The target was a fluoroacetyl-CoA-specific thioesterase-like domain-containing protein from Carnobacteriaceae, possibly represented here by a single domain. Its binding site comprised a β-strand available for backbone pairing, a neighboring helix and the surrounding loops.

Target sequence: MFNTYEKIFTVKESETAEAVGSGSVPVLSTPHMIAYMENTAMDLISEELNETDTSVGVLINVNHLAPTAVNKVVSVEAKQTDKSGKEYTYEIKAYVDEKLIGKATHKRMIVDKEEFMKK

Starting minibinder, 76 residues: NPDVEIDRYPLPPEELEESGPMNLNVIVEALPDGRYTIKFRALGTLWIFRGADLRRLFRAFDEIDAEVRAEILAQQ

Modelled complex:
Amino acid sequence: MFNTYEKIFTVKESETAEAVGSGSVPVLSTPHMIAYMENTAMDLISEELNETDTSVGVLINVNHLAPTAVNKVVSVEAKQTDKSGKEYTYEIKAYVDEKLIGKATHKRMIVDKEEFMKK
Amino acid sequence: NPDVEIDRYPLPPEELEESGPMNLNVIVEALPDGRYTIKFRALGTLWIFRGADLRRLFRAFDEIDAEVRAEILAQQ
Repeated sequence: MFNTYEKIFTVKESETAEAVGSGSVPVLSTPHMIAYMENTAMDLISEELNETDTSVGVLINVNHLAPTAVNKVVSVEAKQTDKSGKEYTYEIKAYVDEKLIGKATHKRMIVDKEEFMKK
Repeated sequence: NPDVEIDRYPLPPEELEESGPMNLNVIVEALPDGRYTIKFRALGTLWIFRGADLRRLFRAFDEIDAEVRAEILAQQ
């Protein structure tokens, strides 16, 4: 069982505010930084899942602290800080060149895959 | 009824924060009834987005986020 997990993402043009149709700024959008963070936490919680389960995000509280240009490399670290029943809590940090560009508290729930898909 | 409901409020002074060139706070929450909220704090303002379709909520959020970023850049 892992307590922490790190992933690396390179910012693509499709992941900027311009690419999501909002216009004028060619930097990593907040929704896509959130996606990097959730993806990292998803991989960390995967060690807790059996074949019939999945996890779903129920909360993320994010600070987006610095802009990040296309082609920059973002390092994301997720750390499990709590577990209560089926609810897992993570602290997540994102960096570019040792600078913190974002941080979050994130909660995920383990749910039955078939039951969740009926929704 | 609209698919996305957006409200805005001024932040009280005690919630204002100092940070680098951009410090945006976003809270995304999935509610028990299957709806979502996005709370976005920036430039002394709180925006609250509500709806059942998270992708539409993020699209609405991203438009306001782009306006906030442009405002921050114009102040430099």

In the starting design, Leu24, Val26, Val28 and Ala30 of the binder's second strand formed backbone hydrogen bonds with target His64, Val62, Ile60 and Val58, respectively. From the binder's helix, Phe58 and Phe61 rested against the patch formed by target Thr30, Pro31 and Ile34.

All structures and outcomes described here were computed, and none was measured experimentally. Each candidate was made from, and compared with, the parent sequence, meaning the best design up to that point. Residues belong to the binder unless marked as the target's.

## Candidate 1: Val26 to His

Val26, which paired with target Val62 midway along the binder's second strand, was changed to His. The candidate was predicted to bind far more weakly and was discarded. No reliable bound arrangement emerged, so a poor fit of the larger, polar ring could only be suspected.

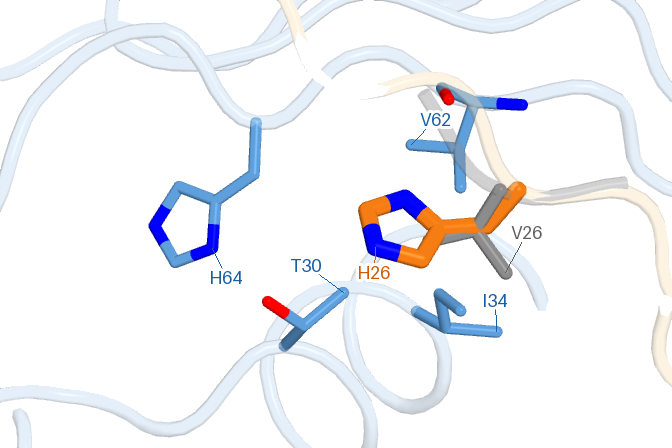
Val26 to His near target Thr30, Ile34, Val62 and His64, with the old side chain in gray, the new one in orange and target residues in blue. Only one of the repeated predictions is pictured each time, with dashes for its possible hydrogen bonds; the text goes by what most predictions agree on, which may be fewer bonds.

## Candidate 2: Val26 to Gly

Changing Val26 to Gly removed the side chain opposite target Val62. This was computed to be highly unfavorable, and Val26 stayed. The complex again could not be modelled with confidence, leaving no contacts to explain why glycine fared poorly in this parent sequence.

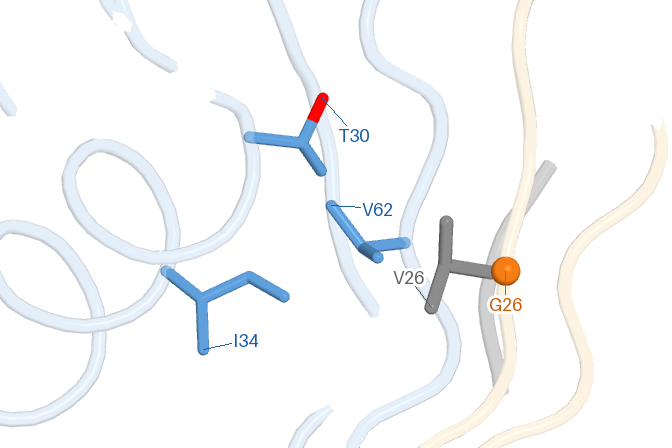
Val26 to Gly beside target Thr30, Ile34 and Val62.

## Candidate 3: Ile27 to Thr and Phe61 to Gln

Ile27, a strand residue touching target Asn61, became Thr, while Phe61, resting on target Thr30 and Pro31, became Gln. Predicted binding was essentially unchanged, and neither substitution was kept.

Thr27 hydrogen-bonded to target Asn61, whereas Gln61 only grazed its neighbors. Val26 gained contact with target Ile34, and Asp65 and Arg69 formed hydrogen bonds to target Thr30 and His64, respectively. These gains may have offset the lost aromatic packing.

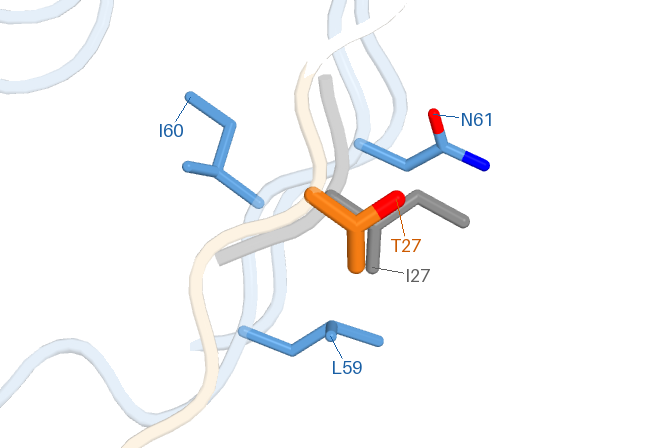
Ile27 to Thr alongside target Leu59, Ile60 and Asn61.

## Candidate 4: Val26 to Tyr

Val26 to Tyr placed an aromatic ring at the position paired with target Val62. The modelled interface deteriorated, so the parent sequence stood. Tyr26 kept the backbone pairing, lay against target Thr30 and Val62, and hydrogen-bonded to that threonine; Asp65 and Arg69 also gained hydrogen bonds. Accommodating the ring probably cost more than these contacts returned.

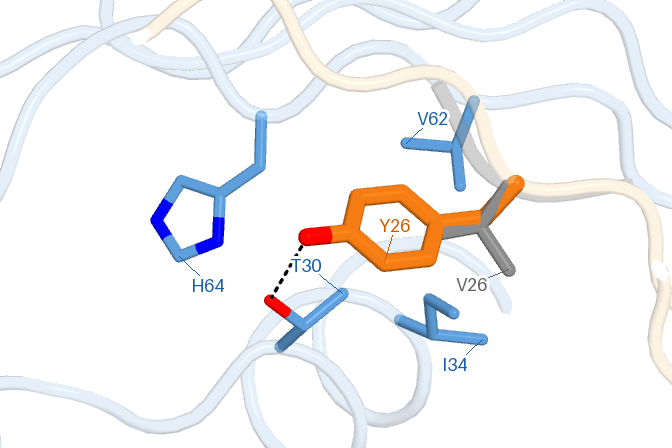
Val26 to Tyr among target Thr30, Ile34, Val62 and His64.

## Candidate 5: Val26 to Trp

Val26, the backbone partner of target Val62, was next replaced by Trp. The substitution was predicted to destabilize the complex severely and was dropped. Trp26 preserved the pairing and touched target Thr30 and Val62, but Phe58 lost contact with target Ile34. The bulky indole may have disturbed the seating of the binder's helix.

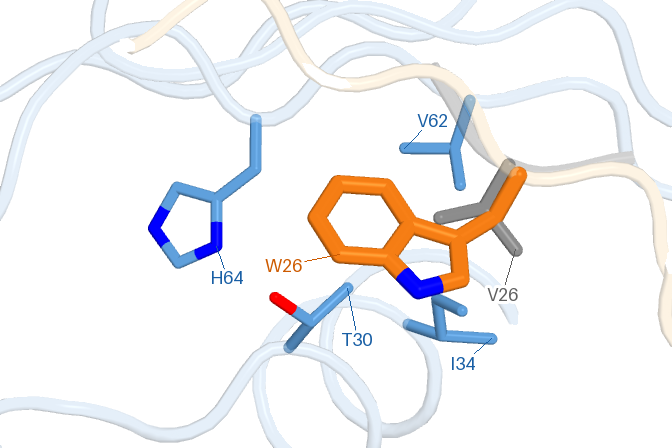
Val26 to Trp with target Thr30, Ile34, Val62 and His64.

## Candidate 6: Arg69 to Asp

Arg69, a helix residue with only glancing contacts to target Ala17, Val27, Leu28, Thr30 and His64, was changed to Asp. This candidate was predicted to bind more tightly and became the parent sequence.

Asp69 settled against target Val27, and Met22 gained contact with target Leu65. The shorter side chain may have fitted these loops better than the long, flexible arginine. No salt bridge appeared, so the role of the charge reversal remained unclear.

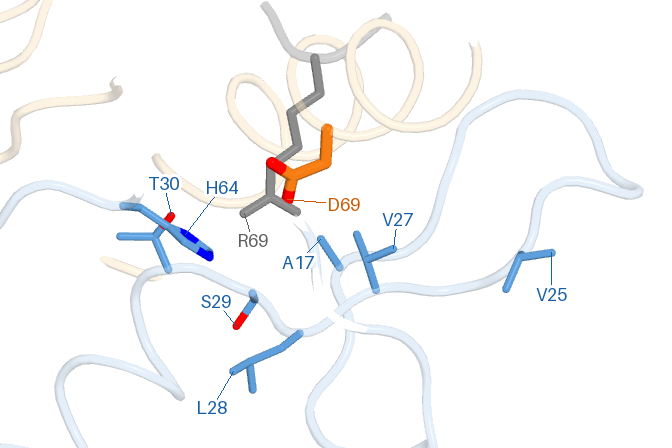
Arg69 to Asp facing target Ala17, Val27, Leu28, Thr30 and their neighbors.

## Candidate 7: Asn23 to Leu

Asn23, in the loop before the pairing strand, hydrogen-bonded to target Asn63 and touched target Leu65. Its replacement by Leu was predicted to diminish binding and was not adopted. Leu23 still met target Leu65, but its nonpolar side chain could not supply the hydrogen bond, a likely source of the penalty. Met22 also lost contact with target His64.

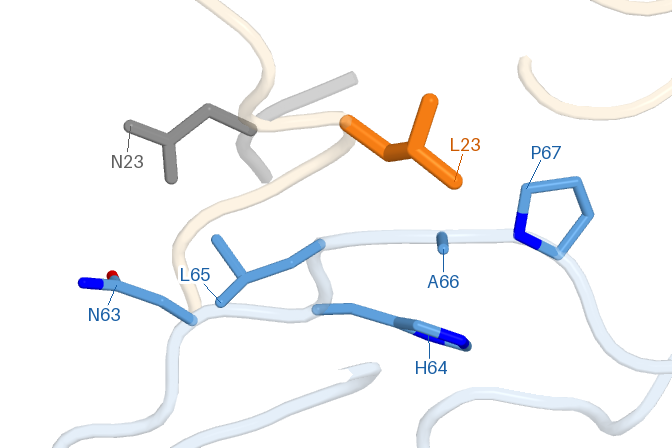
Asn23 to Leu next to the target segment from Asn63 to Pro67.

## Candidate 8: Val26 to Ile and Glu29 to Ile

Two strand residues became Ile: Val26, paired with target Val62, and Glu29, which lay against target Leu59. The combination was computed to be unfavorable and was set aside. Ile26 kept its pairing and reached target Thr30, while Ile29 scarcely met target Val58 and Leu59. Added bulk at position 26, reduced packing at position 29, or both could have been responsible.

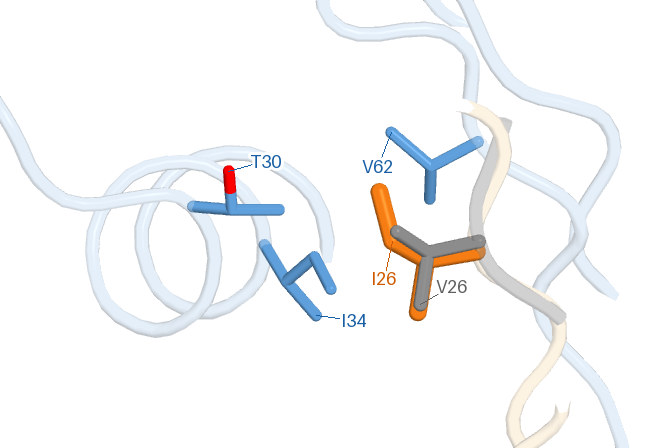
Val26 to Ile near target Thr30, Ile34 and Val62.

## Candidate 9: Leu24 to Arg and Val26 to Ala

Leu24 to Arg and Val26 to Ala altered the strand residues paired with target His64 and Val62. The modelled interface improved, and both substitutions were carried forward.

Both backbone pairings persisted, and Arg24 added packing and a further hydrogen bond with target His64. On the helix, Phe61 reached target Ile34, Asp62 hydrogen-bonded to target Ser29, and Asp65 met target Thr30, although Met22 lost contacts with target His64, Leu65 and Ala66. The smaller alanine may have let the helix sit closer, but its contribution could not be separated from the arginine's.

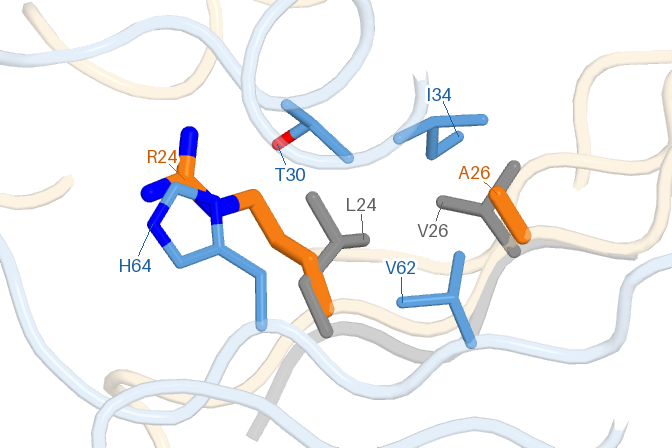
Leu24 to Arg and Val26 to Ala opposite target Thr30, Ile34, Val62 and His64.

## Candidate 10: Ala26 to Met

Ala26, whose only steady contact was its backbone pairing with target Val62, was changed to Met. Much weaker binding was predicted, and alanine was retained. Met26 stayed paired and touched target Ile34, but Phe58 lost that same partner, and Arg24 lost its side-chain contacts with target His64. The longer side chain appeared to compete with the helix for space.

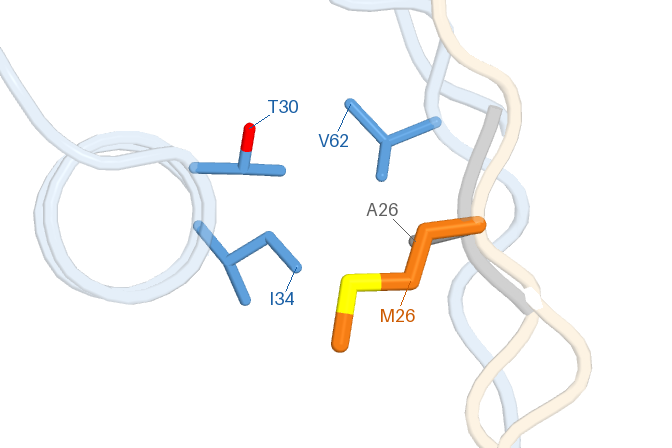
Ala26 to Met beside target Thr30, Ile34 and Val62.

## Candidate 11: Ile27 to Val and Leu73 to Ala

Ile27, lying against target Asn61, was shortened to Val, and Leu73, a helix residue that brushed target Ser24, to Ala. The pair was computed to be neutral, leaving the parent sequence in place. Val27 still touched target Asn61, Ala73 had no lasting contact, and Arg24 lost a hydrogen bond to target His64. The trimmed atoms seemed to contribute little overall.

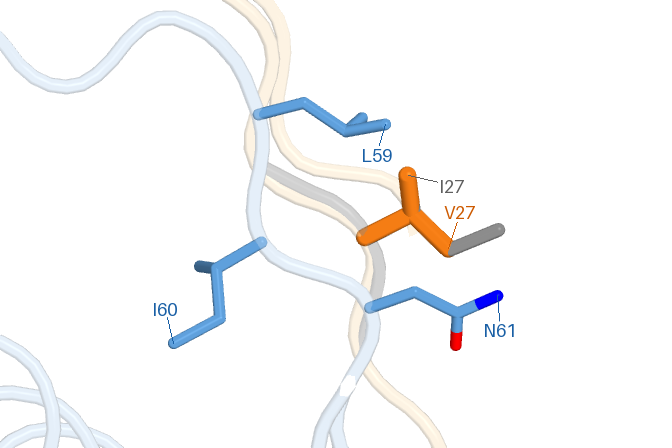
Ile27 to Val with target Leu59, Ile60 and Asn61.

## Candidate 12: Arg24 to Lys

Arg24, which engaged target His64 through both backbone and side chain, was changed to Lys. The substitution was predicted to boost binding and entered the parent sequence.

Lys24 kept the backbone pairing and packing with target His64 but now hydrogen-bonded to target Thr30. Pro21 gained contact with target Ala66 and Pro67, and Met22 with target His64. Because the positive charge was conserved, the benefit probably arose from geometry, with the slimmer lysine linking the target's strand and helix.

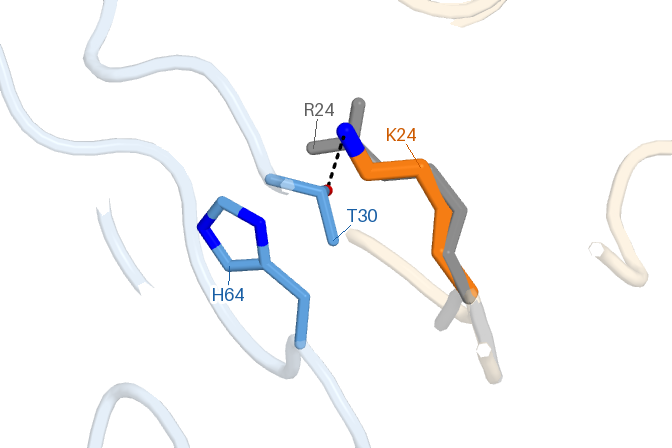
Arg24 to Lys near target Thr30 and His64.

## Candidate 13: Arg59 to Glu

Arg59 to Glu reversed the charge of a helix residue that had no persistent contact with the target. The modelled interface neither improved nor deteriorated, and Arg59 was kept. Glu59 also stayed clear of the target, consistent with a position outside the interface.

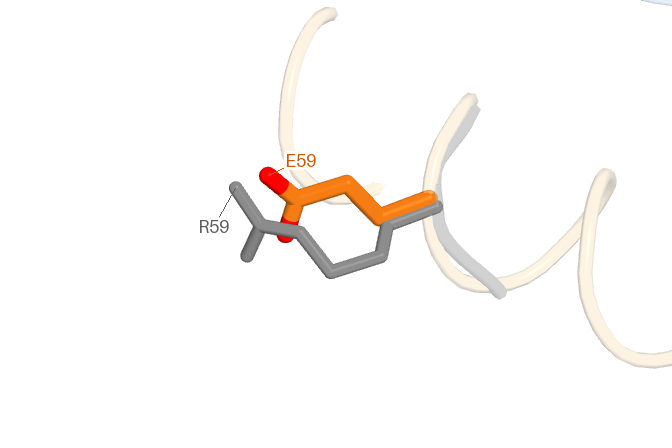
Arg59 to Glu, with no target residue near enough to be shown.

## Candidate 14: Ile27 to Val

Ile27, the strand residue against target Asn61, was changed to Val on its own. Predicted binding stayed about level, and the parent sequence was retained. Val27 preserved the contact, although Asp69 no longer touched target Ala17. Both side chains are β-branched and suit a strand, which may explain their equivalence.

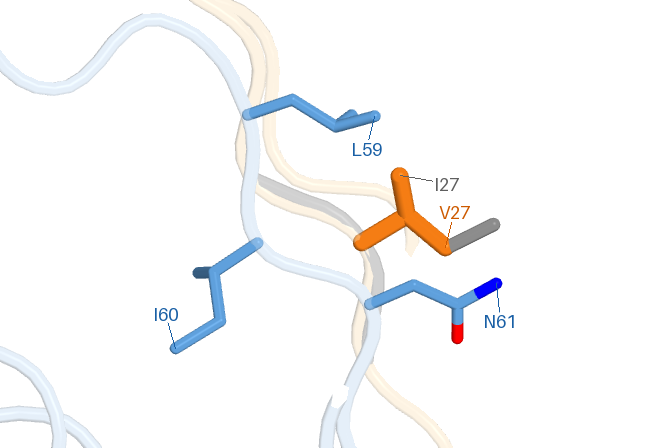
Ile27 to Val across from target Leu59, Ile60 and Asn61.

## Candidate 15: Met22 to Phe and Ala26 to Tyr

Met22, a loop residue that lay along target His64 through Pro67 and made a backbone hydrogen bond with target Leu65, became Phe. Ala26, paired with target Val62, became Tyr. Together they were predicted to destabilize the complex greatly, and both were discarded.

Phe22 lost its contacts with target Leu65, while Tyr26 again engaged target Thr30 and Val62. Pro21 separated from target Ala66 and Pro67, and Phe58 from target Pro31. Crowding at position 26 would fit the earlier candidates, though Phe22 may have added to the loss.

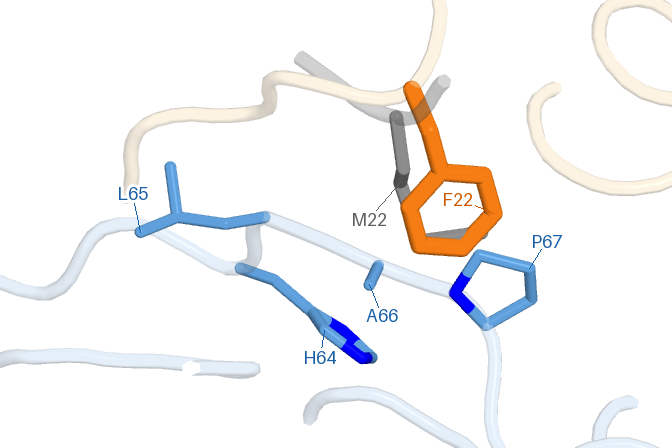
Met22 to Phe along target His64, Leu65, Ala66 and Pro67.

## Candidate 16: Asp65 to Gln and Asp69 to Ile

On the helix, Asp65 hydrogen-bonded to the backbone and side chain of target Thr30 and touched target Pro31, while Asp69 met target Ala17 and Val27. Changing them to Gln and Ile, respectively, was computed to be strongly unfavorable, so both aspartates stayed.

Gln65 kept the hydrogen bonds but shifted its packing from target Pro31 to target Ser29, and Ile69 made only marginal contact. Pro21 lost its packing, and Met22 its backbone bond to target Leu65. Short acidic side chains may suit this surface, but the two effects were not separated.

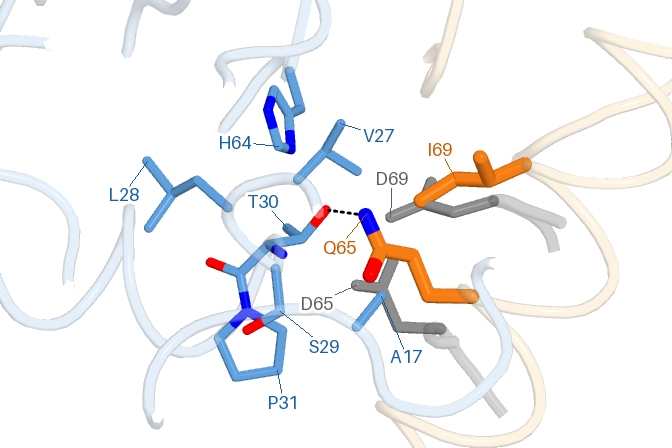
Asp65 to Gln and Asp69 to Ile facing target Ala17, Val27, Ser29, Thr30, Pro31 and nearby residues.

## Candidate 17: Met22 to Tyr

Met22, stretched along target His64 through Pro67, was replaced by Tyr. The candidate was predicted to bind about as tightly as the parent sequence and was not adopted. Tyr22 covered the same residues without the backbone bond to target Leu65. Pro21 lost its packing, and Asn25 its hydrogen bond to target Asn63. The ring's broad surface may have compensated.

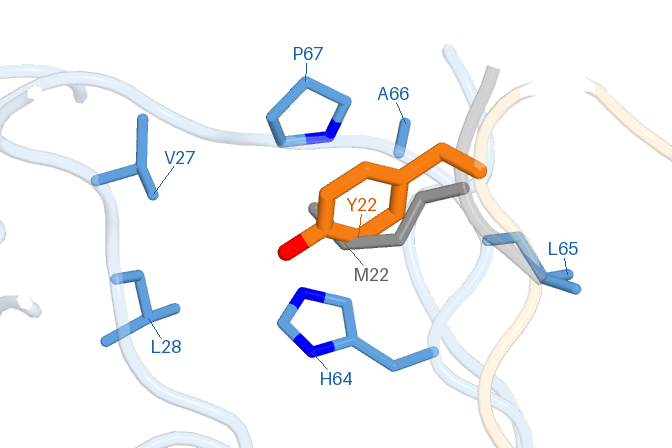
Met22 to Tyr near target Val27, Leu28 and His64 through Pro67.

## Candidate 18: Ala26 to Gly

Ala26 to Gly removed the methyl group opposite target Val62. The computed effect was negligible, and alanine remained. Gly26 held the backbone pairing, while Asp69 lost contact with target Ala17. The contrast with candidate 2 suggested that the intervening substitutions at positions 24 and 69 had made the interface more tolerant of glycine.

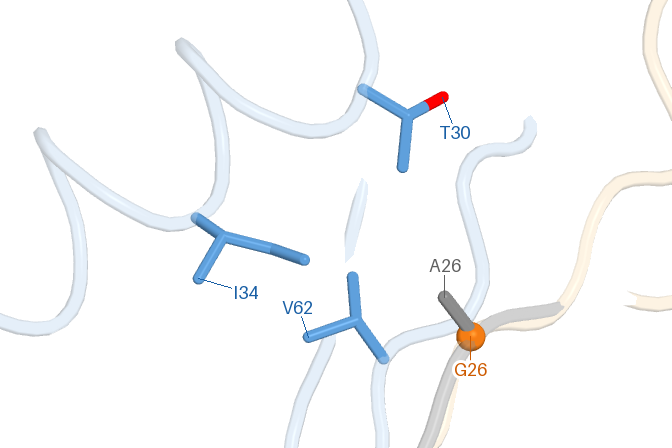
Ala26 to Gly next to target Thr30, Ile34 and Val62.

## Candidate 19: Asp3 to Asn and Ile27 to Val

Asp3, a loop residue without a stable target contact, became Asn, and Ile27, against target Asn61, became Val. No appreciable change in binding was predicted, and neither was kept. Asn3 remained uninvolved and Val27 maintained the existing contact, as expected for conservative substitutions at tolerant positions.

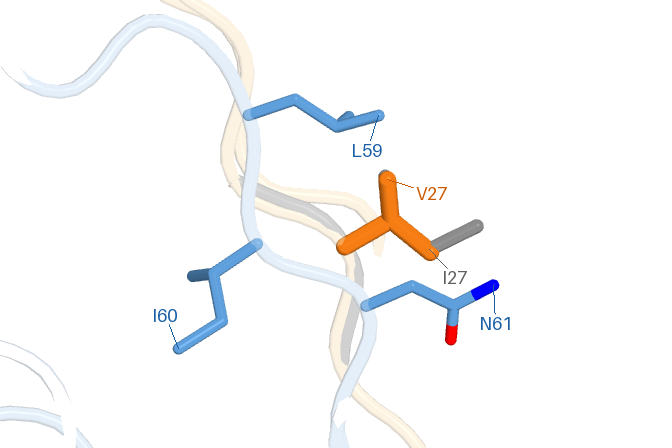
Ile27 to Val beside target Leu59, Ile60 and Asn61.

## The resulting design

Candidate 12 was the best design overall and was predicted to bind far more tightly than the starting minibinder, with a confidently modelled interface. It carried Leu24 to Lys, Val26 to Ala and Arg69 to Asp.

Final sequence: NPDVEIDRYPLPPEELEESGPMNKNAIVEALPDGRYTIKFRALGTLWIFRGADLRRLFRAFDEIDAEVDAEILAQQ

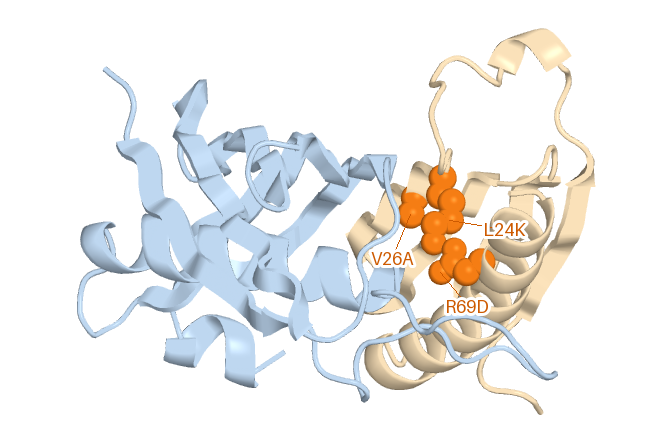
The final complex, with the target in pale blue, the binder in pale orange and side chains that differ from the start as orange spheres.

## What the predictions favored

The predictions favored a strand paired through positions 24, 26, 28 and 30 with target His64, Val62, Ile60 and Val58, together with a helix seated over target Thr30, Pro31 and Ile34. Position 24 did best with lysine, which reached both target His64 and Thr30. Position 26 favored a small residue such as alanine, with glycine tolerated only in the improved design.

On the helix, the preferred arrangement combined aromatic Phe58 and Phe61 with short acidic residues: Asp62 and Asp65 hydrogen-bonding to target Ser29 and Thr30, and Asp69 against target Val27. Of these, only Asp69 was examined in isolation. Along the target's strand, Asn25 supplied hydrogen bonds, and polar Asn23 was preferred to leucine. At the interface's edge, Glu18 formed a salt bridge with target Lys103.

Position 22 accepted Met or Tyr, position 27 Ile or Val, and position 59 either charge. The predictions argued against replacing Asp65 and Asp69 together with Gln and Ile, and most consistently against bulk at position 26, where larger side chains could add contacts yet still weakened the modelled complex.